User: The target is a retroviral-like aspartic protease family protein from Nostocales.

Target sequence: MLRIYETEALVDTGAVRTVLPMSIALELGLRIRGQQIAQYANGNEESIGVTEPVIIELVGREITEATLVTGNIVLIGQTVLETLDLLVDCRNQRLLPNPEHPNYPVMRI

Starting minibinder: PSARAYIYYVNVQEVTEEEFVALYRRLLRRSQRGGGVRNELDGEPVRIRSAEEALEFLRRARAAQ

In silico complex, binder last:
Amino acid sequence: MLRIYETEALVDTGAVRTVLPMSIALELGLRIRGQQIAQYANGNEESIGVTEPVIIELVGREITEATLVTGNIVLIGQTVLETLDLLVDCRNQRLLPNPEHPNYPVMRI
Amino acid sequence: PSARAYIYYVNVQEVTEEEFVALYRRLLRRSQRGGGVRNELDGEPVRIRSAEEALEFLRRARAAQ
């Protein structure tokens, strides 16, 4: 079974992990394989579902990653941005390949 | 900012070989660079560089479960 969802996702450099709403997870038939305790800035904690891996494609680059299931919009987290070596262009409100390596991603370790 | 994202979910036990190969042909055409499409098997990184490699990956992934 292969399902595809296309969306305008919000880039959130304050988030570590990428997040999907439950509604999108259900539309994809995506299964929850685990739970993670998440702590918000106010100190509150919540148990959040963790999905089976999905392929996330941005700017012609792709990563396979398990996501968190919460909220009401798709949020792209810092892990995806770093792995795909994408920078936020705040002036034009878009993602760009790192100009130092425009043709290939480089991840610092 | 926002960005156009494509999210693909593949259930390796339920997907047909034709569907899986078609997915990887699409991803390979859309890739901005050589080196193939990244994936993971049993916690190890794997690169898929052709439709034939995608099929082999699928068979390995099914066997590992």

All structures here are modelled, so every effect on binding is a prediction rather than a measurement.

Binder Arg30 forms a salt bridge with target Glu57. With p.Arg30Asn, would the binder hold on more firmly?

Reply: No, about as firmly as before, by prediction, so the reference (the best design so far) stays. Asn30 only grazes target Glu57, Gly60 and Glu62, suggesting the salt bridge is dispensable.

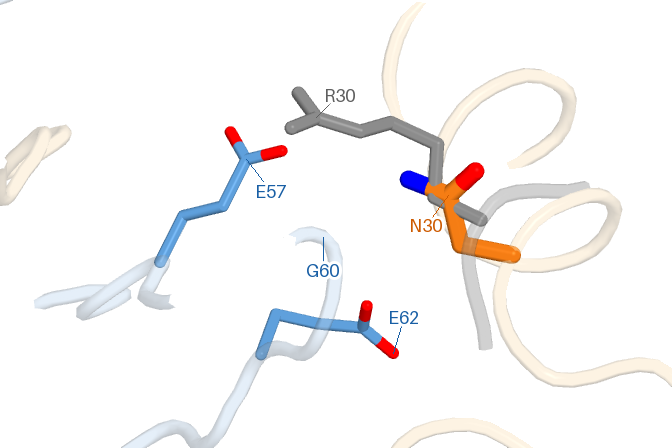
p.Arg30Asn near target Glu57, Gly60 and Glu62, with the old binder overlaid on the new pose (old side chain gray, new orange, target residues blue). The close-ups each come from a single predicted structure, whose polar contacts are dashed; some don't hold up in repeat predictions, and the text doesn't count them.

User: Binder Pro1 pairs backbones with target Val11 and also touches Val88 and Gln93. Should I expect p.Pro1Met to change binding?

Reply: Expect it to stay intact. Met1 keeps those contacts and reaches target Arg94 and Leu95, but a flexible terminal side chain may gain little from them. The reference stays.

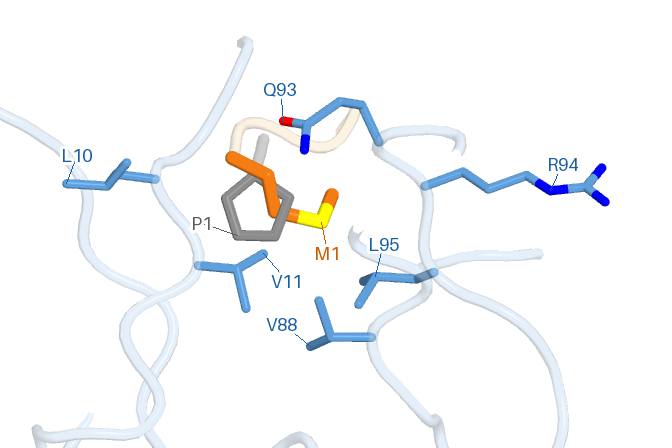
p.Pro1Met with target Val11, Val88, Gln93, Arg94 and Leu95.

User: Binder Val37 rests against target Glu62. I claim p.Val37Ile impairs recognition. True?

Reply: Not true; predicted recognition improves, and this becomes the reference. Ile37 still meets Glu62, while binder Gln32 gains a backbone hydrogen bond with target Gly60. The extra bulk may help seat the neighboring loop.

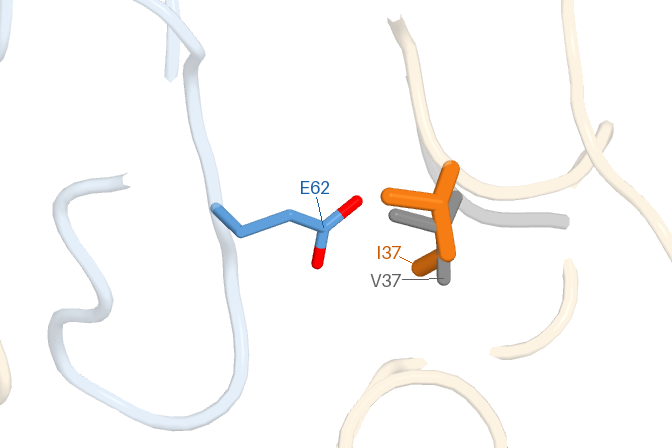
p.Val37Ile beside target Glu62.

User: Binder Gly34, in that loop, has no steady target contact. Is p.Gly34Arg an upgrade?

Reply: No, a predicted sideways move, and it is not kept. Arg34 finds no lasting partner either. Binder Arg33 gains a salt bridge and hydrogen bond with target Glu62, apparently to little effect.

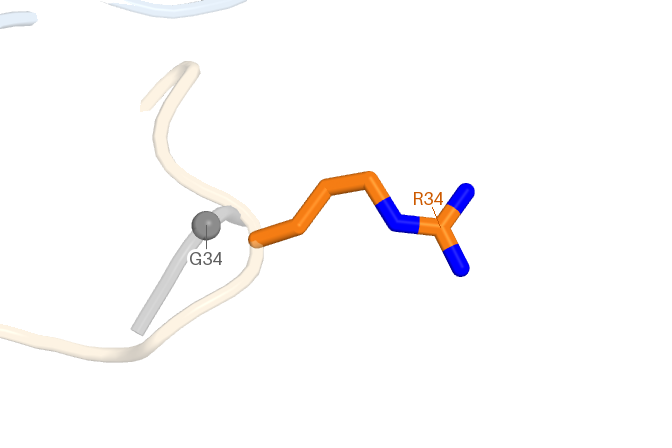
p.Gly34Arg, with no target residue close enough to draw.

User: Binder Val10 brushes target Met1 and Leu2, Glu14 pairs backbones with Met1, and Arg30 bridges to Glu57. Would p.Val10Ser, p.Glu14Met and p.Arg30Glu tighten the hold?

Reply: No, the predicted hold is far weaker, with no reliable pose, so the reference stays. Glu30 might repel target Glu57, which neutral asparagine would not, but the mutations' effects cannot be separated.

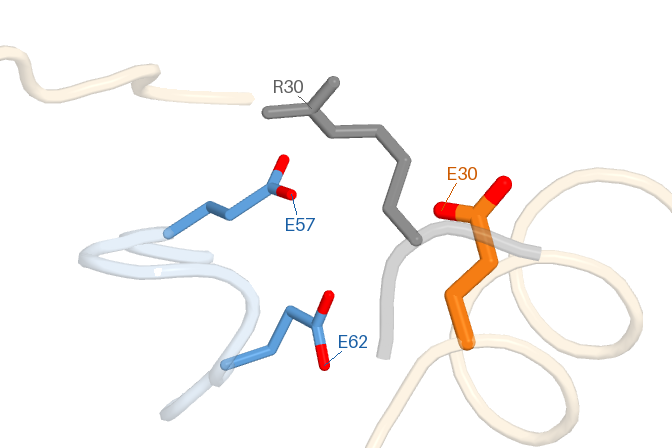
p.Arg30Glu with target Glu57 and Glu62.

User: Binder Tyr9 lies against target Met1, Leu28, Gly29, Leu30 and Val54, hydrogen-bonds to Glu52 and pairs backbones with Arg3. Should p.Tyr9Arg change binding?

Reply: Yes, for the worse, by prediction, and it is dropped. The pose becomes uncertain. This largely hydrophobic patch probably suits an aromatic ring better than a flexible, charged chain.

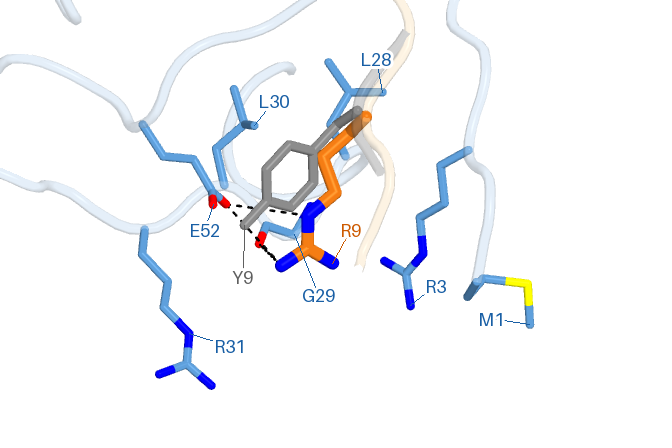
p.Tyr9Arg among target Met1, Arg3, Leu28, Leu30, Arg31 and Glu52.

User: Binder Ser2 skims target Glu8 to Leu10, Ala3 pairs backbones with Ala9 and touches Leu95, and Leu27 contacts Ile55. Would p.Ser2Met, p.Ala3Leu and p.Leu27Gln impair recognition?

Reply: Yes, predicted recognition is badly impaired, and the reference stands. No trustworthy pose emerges. Leu3 may crowd the paired strands, or Gln27 may sacrifice hydrophobic contact, but neither is tested alone.

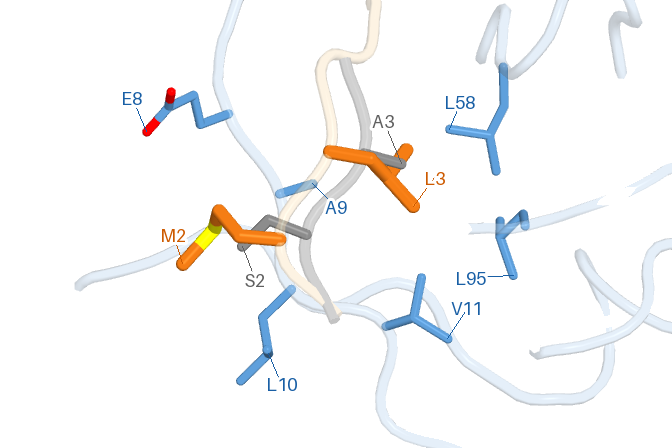
p.Ala3Leu and p.Ser2Met near target Glu8, Ala9, Leu10 and Leu95.

User: Binder Ala5 pairs backbones with target Thr7, Gly34 has no steady partner, and Arg38 lightly touches Glu62 and Thr64. Is combining p.Ala5Val, p.Gly34Arg and p.Arg38His an upgrade?

Reply: Yes, a predicted upgrade, and all carry forward. Val5 keeps the pairing and nestles against target Thr7, Ala9, Leu58 and Ile76. Arg34 touches target Tyr104, and His38 makes a backbone hydrogen bond to Thr64. Valine favors strands and plausibly fills a hydrophobic gap, though the credit belongs to the set.

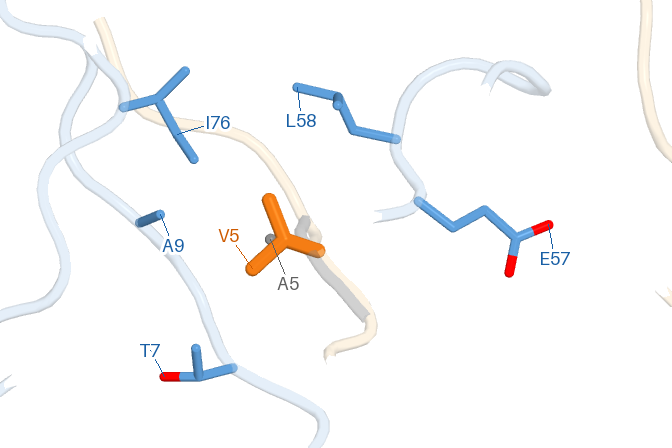
p.Ala5Val with target Thr7, Ala9, Leu58 and Ile76.

User: Binder Tyr6 hydrogen-bonds to target Glu6 and pairs backbones with Glu57, Ile37 touches Glu62, and Ala54 has no steady contact. Would p.Tyr6His, p.Ile37Val and p.Ala54Met give a firmer grip?

Reply: No, the modelled grip is weaker, so none is kept. His6 retains the pairing but loses the bond to Glu6, Val37 scarcely reaches Glu62, and Met54 stays off the interface. Undoing the earlier isoleucine gain probably contributes.

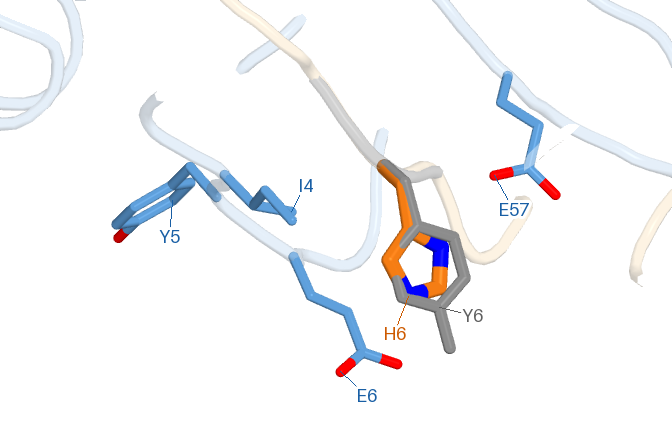
p.Tyr6His with target Ile4, Tyr5, Glu6 and Glu57.

User: Binder Asn39 only grazes target Thr64. Should I expect p.Asn39Leu to change binding?

Reply: Yes, expect a large change for the better; this is the new reference. Leu39 settles against target Ile55, and binder Arg26 gains contact with target Ile4, although binder Ser31 and Arg33 lose some contacts. Replacing a polar amide with leucine likely helps bury the hydrophobic Ile55.

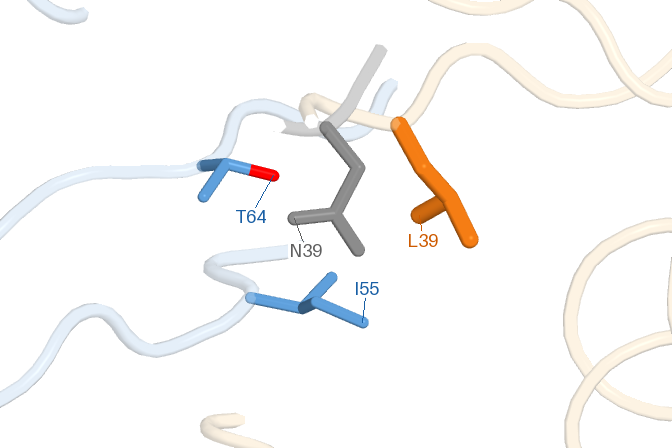
p.Asn39Leu with target Ile55 and Thr64.

User: Binder Tyr6 sits against target Glu6 and Glu57, Tyr9 covers the Leu28 patch, and Arg29 has no steady contact. I claim p.Tyr6His, p.Tyr9Arg and p.Arg29Glu impair recognition. True?

Reply: True, as predicted, so the reference stays. His6 again lacks the hydrogen bond to Glu6, and Glu29 finds no partner. Arg9 forms a salt bridge with target Glu52 but loses Met1, Gly29 and Val54 and approaches the positive Arg31. That could explain its poor showing alone, though here the blame is shared.

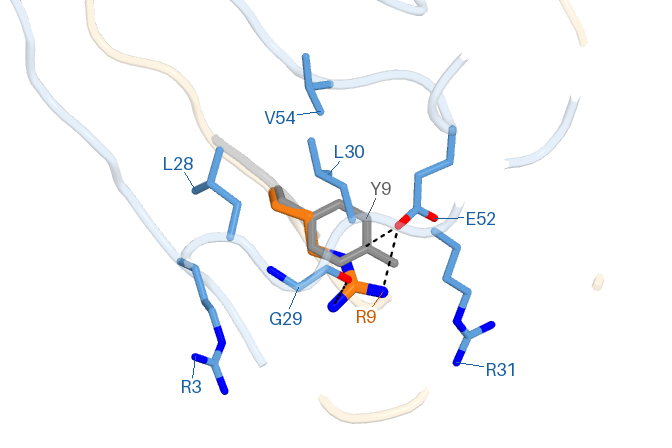
p.Tyr9Arg among target Leu28, Leu30, Arg31, Glu52 and Val54.

User: Binder His38 now makes a backbone hydrogen bond to target Glu62. Is p.His38Asn an upgrade?

Reply: No, it is a computed sideways move, and histidine stays. Asn38 makes the same bond, which presumably depends little on the side chain.

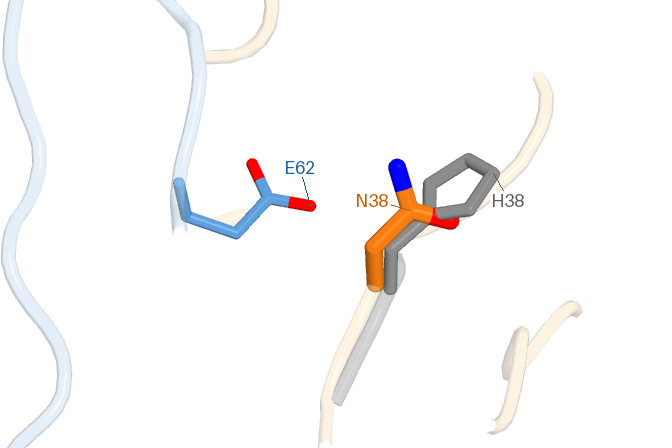
p.His38Asn beside target Glu62.

User: Binder Glu14 pairs with target Met1, Leu27 now rests on Glu57, and His38 bonds to Glu62. Would p.Glu14Arg, p.Leu27Tyr and p.His38Phe strengthen the hold?

Reply: No, the predicted hold is much weaker, and the reference stays. Without a dependable pose, contacts offer no explanation. Tyrosine may be too bulky where the binder's helix meets the target, but any of these mutations could be responsible.

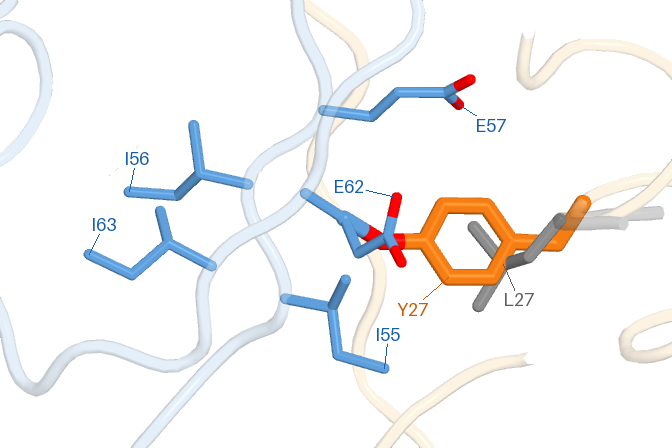
p.Leu27Tyr near target Ile55, Glu57 and Glu62.

User: Binder Pro1 touches target Val11, Val88 and Gln93, Tyr8 lies on Ile4 and Ile55 and hydrogen-bonds to Glu57, and Glu40 touches Thr64. Should p.Pro1Asp, p.Tyr8Trp and p.Glu40Gln change binding?

Reply: Yes, greatly for the worse, by prediction, so they are discarded. Asp1 keeps only its backbone bond. Trp8 retains its hydrogen bonds and adds target Leu2, and Gln40 still touches Thr64, but binder Val5 loses target Leu58 and Ile76. Charge beside the valines, or a larger ring shifting the strand, could be the cause.

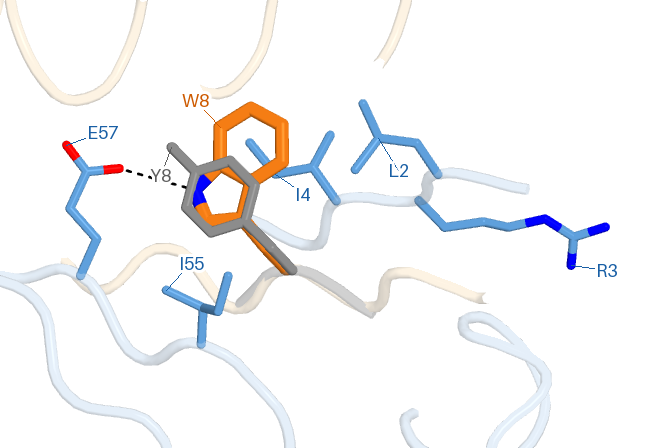
p.Tyr8Trp with target Leu2, Ile4, Ile55 and Glu57.

User: Binder Ser2 brushes target Glu8 and Ala9, Tyr6 bonds to Glu6 and Glu57, and Gln32 hydrogen-bonds to Gly60, Arg61 and Pro102. Would p.Ser2Thr, p.Tyr6Trp and p.Gln32Gly impair recognition?

Reply: No, predicted recognition improves, making this the reference. Thr2 hydrogen-bonds to Glu8 and presses against target Ala9 and Leu10, Trp6 preserves tyrosine's contacts, and Gly32 gives up the glutamine's. A better-fitting strand may outweigh the loop's losses, though no mutation is isolated.

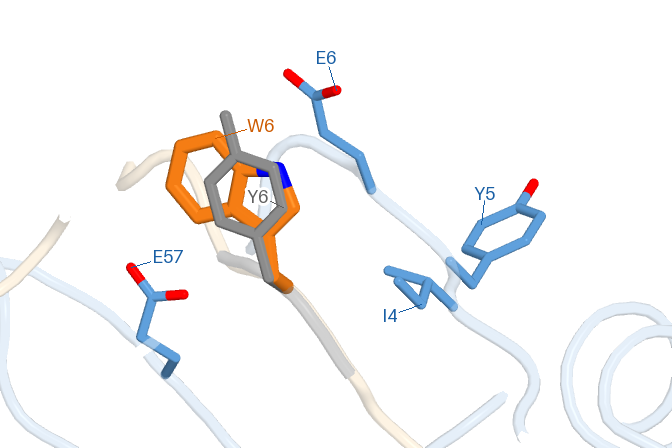
p.Tyr6Trp with target Ile4, Tyr5, Glu6 and Glu57.

User: Binder Ala3 touches target Ala9 and Leu95, Arg4 forms salt bridges with Glu6 and Glu8, and Leu27 rests on Glu57. Is combining p.Ala3Asp, p.Arg4Glu and p.Leu27Asn an upgrade?

Reply: No, it is a large predicted downgrade with no credible pose, and the reference stands. Asp3 would put charge beside Leu95, and Glu4 would face the target's glutamates. Both are plausible causes, as is losing the leucine.

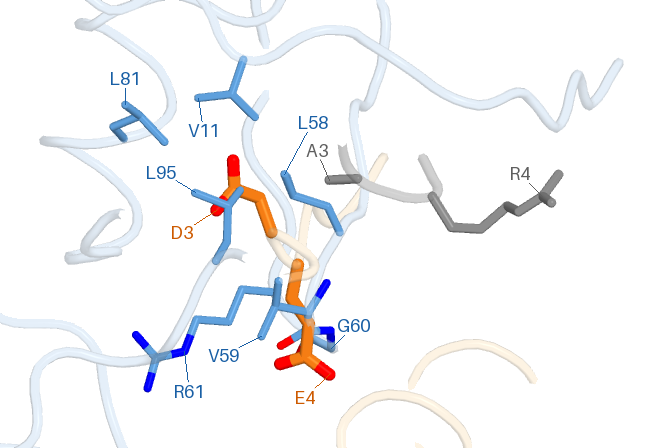
p.Ala3Asp and p.Arg4Glu, overlaid on the earlier design's pose, near target Val11, Leu58, Arg61 and Leu95.

User: Which design is best overall, and what does this target want?

Reply: The best, predicted to bind far better than the start, carries p.Ser2Thr, p.Ala5Val, p.Tyr6Trp, p.Gln32Gly, p.Gly34Arg, p.Val37Ile, p.Arg38His and p.Asn39Leu.

Final sequence: PTARVWIYYVNVQEVTEEEFVALYRRLLRRSGRRGGIHLELDGEPVRIRSAEEALEFLRRARAAQ

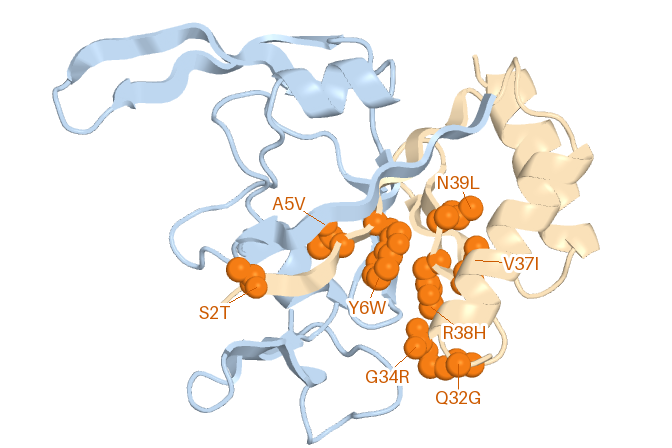
The final complex, with the target pale blue, the binder pale orange and side chains that differ from the start as orange spheres.

The predictions favor a binder whose first strand pairs with the target's backbone along Met1 to Val11 and at Ile55 and Glu57. Along that strand, they favor proline or methionine at position 1, threonine at 2, small Ala3, positive Arg4 facing target Glu6 and Glu8, and Val5 reaching target Leu58 and Ile76. Large hydrogen-bonding aromatics suit positions 6, 8 and 9, with tyrosine favored at the last two. Many of these preferences rest on combined mutations.

The clearest individual gains are hydrophobic: binder Leu39 against target Ile55 and Ile37 against target Glu62. Binder positions 30 and 38 tolerate asparagine.

The predictions argue against arginine at binder position 9. More tentatively, they discourage acidic residues at 1, 3, 4 and 30, histidine at 6, and replacing Ala3, Glu14 or Leu27.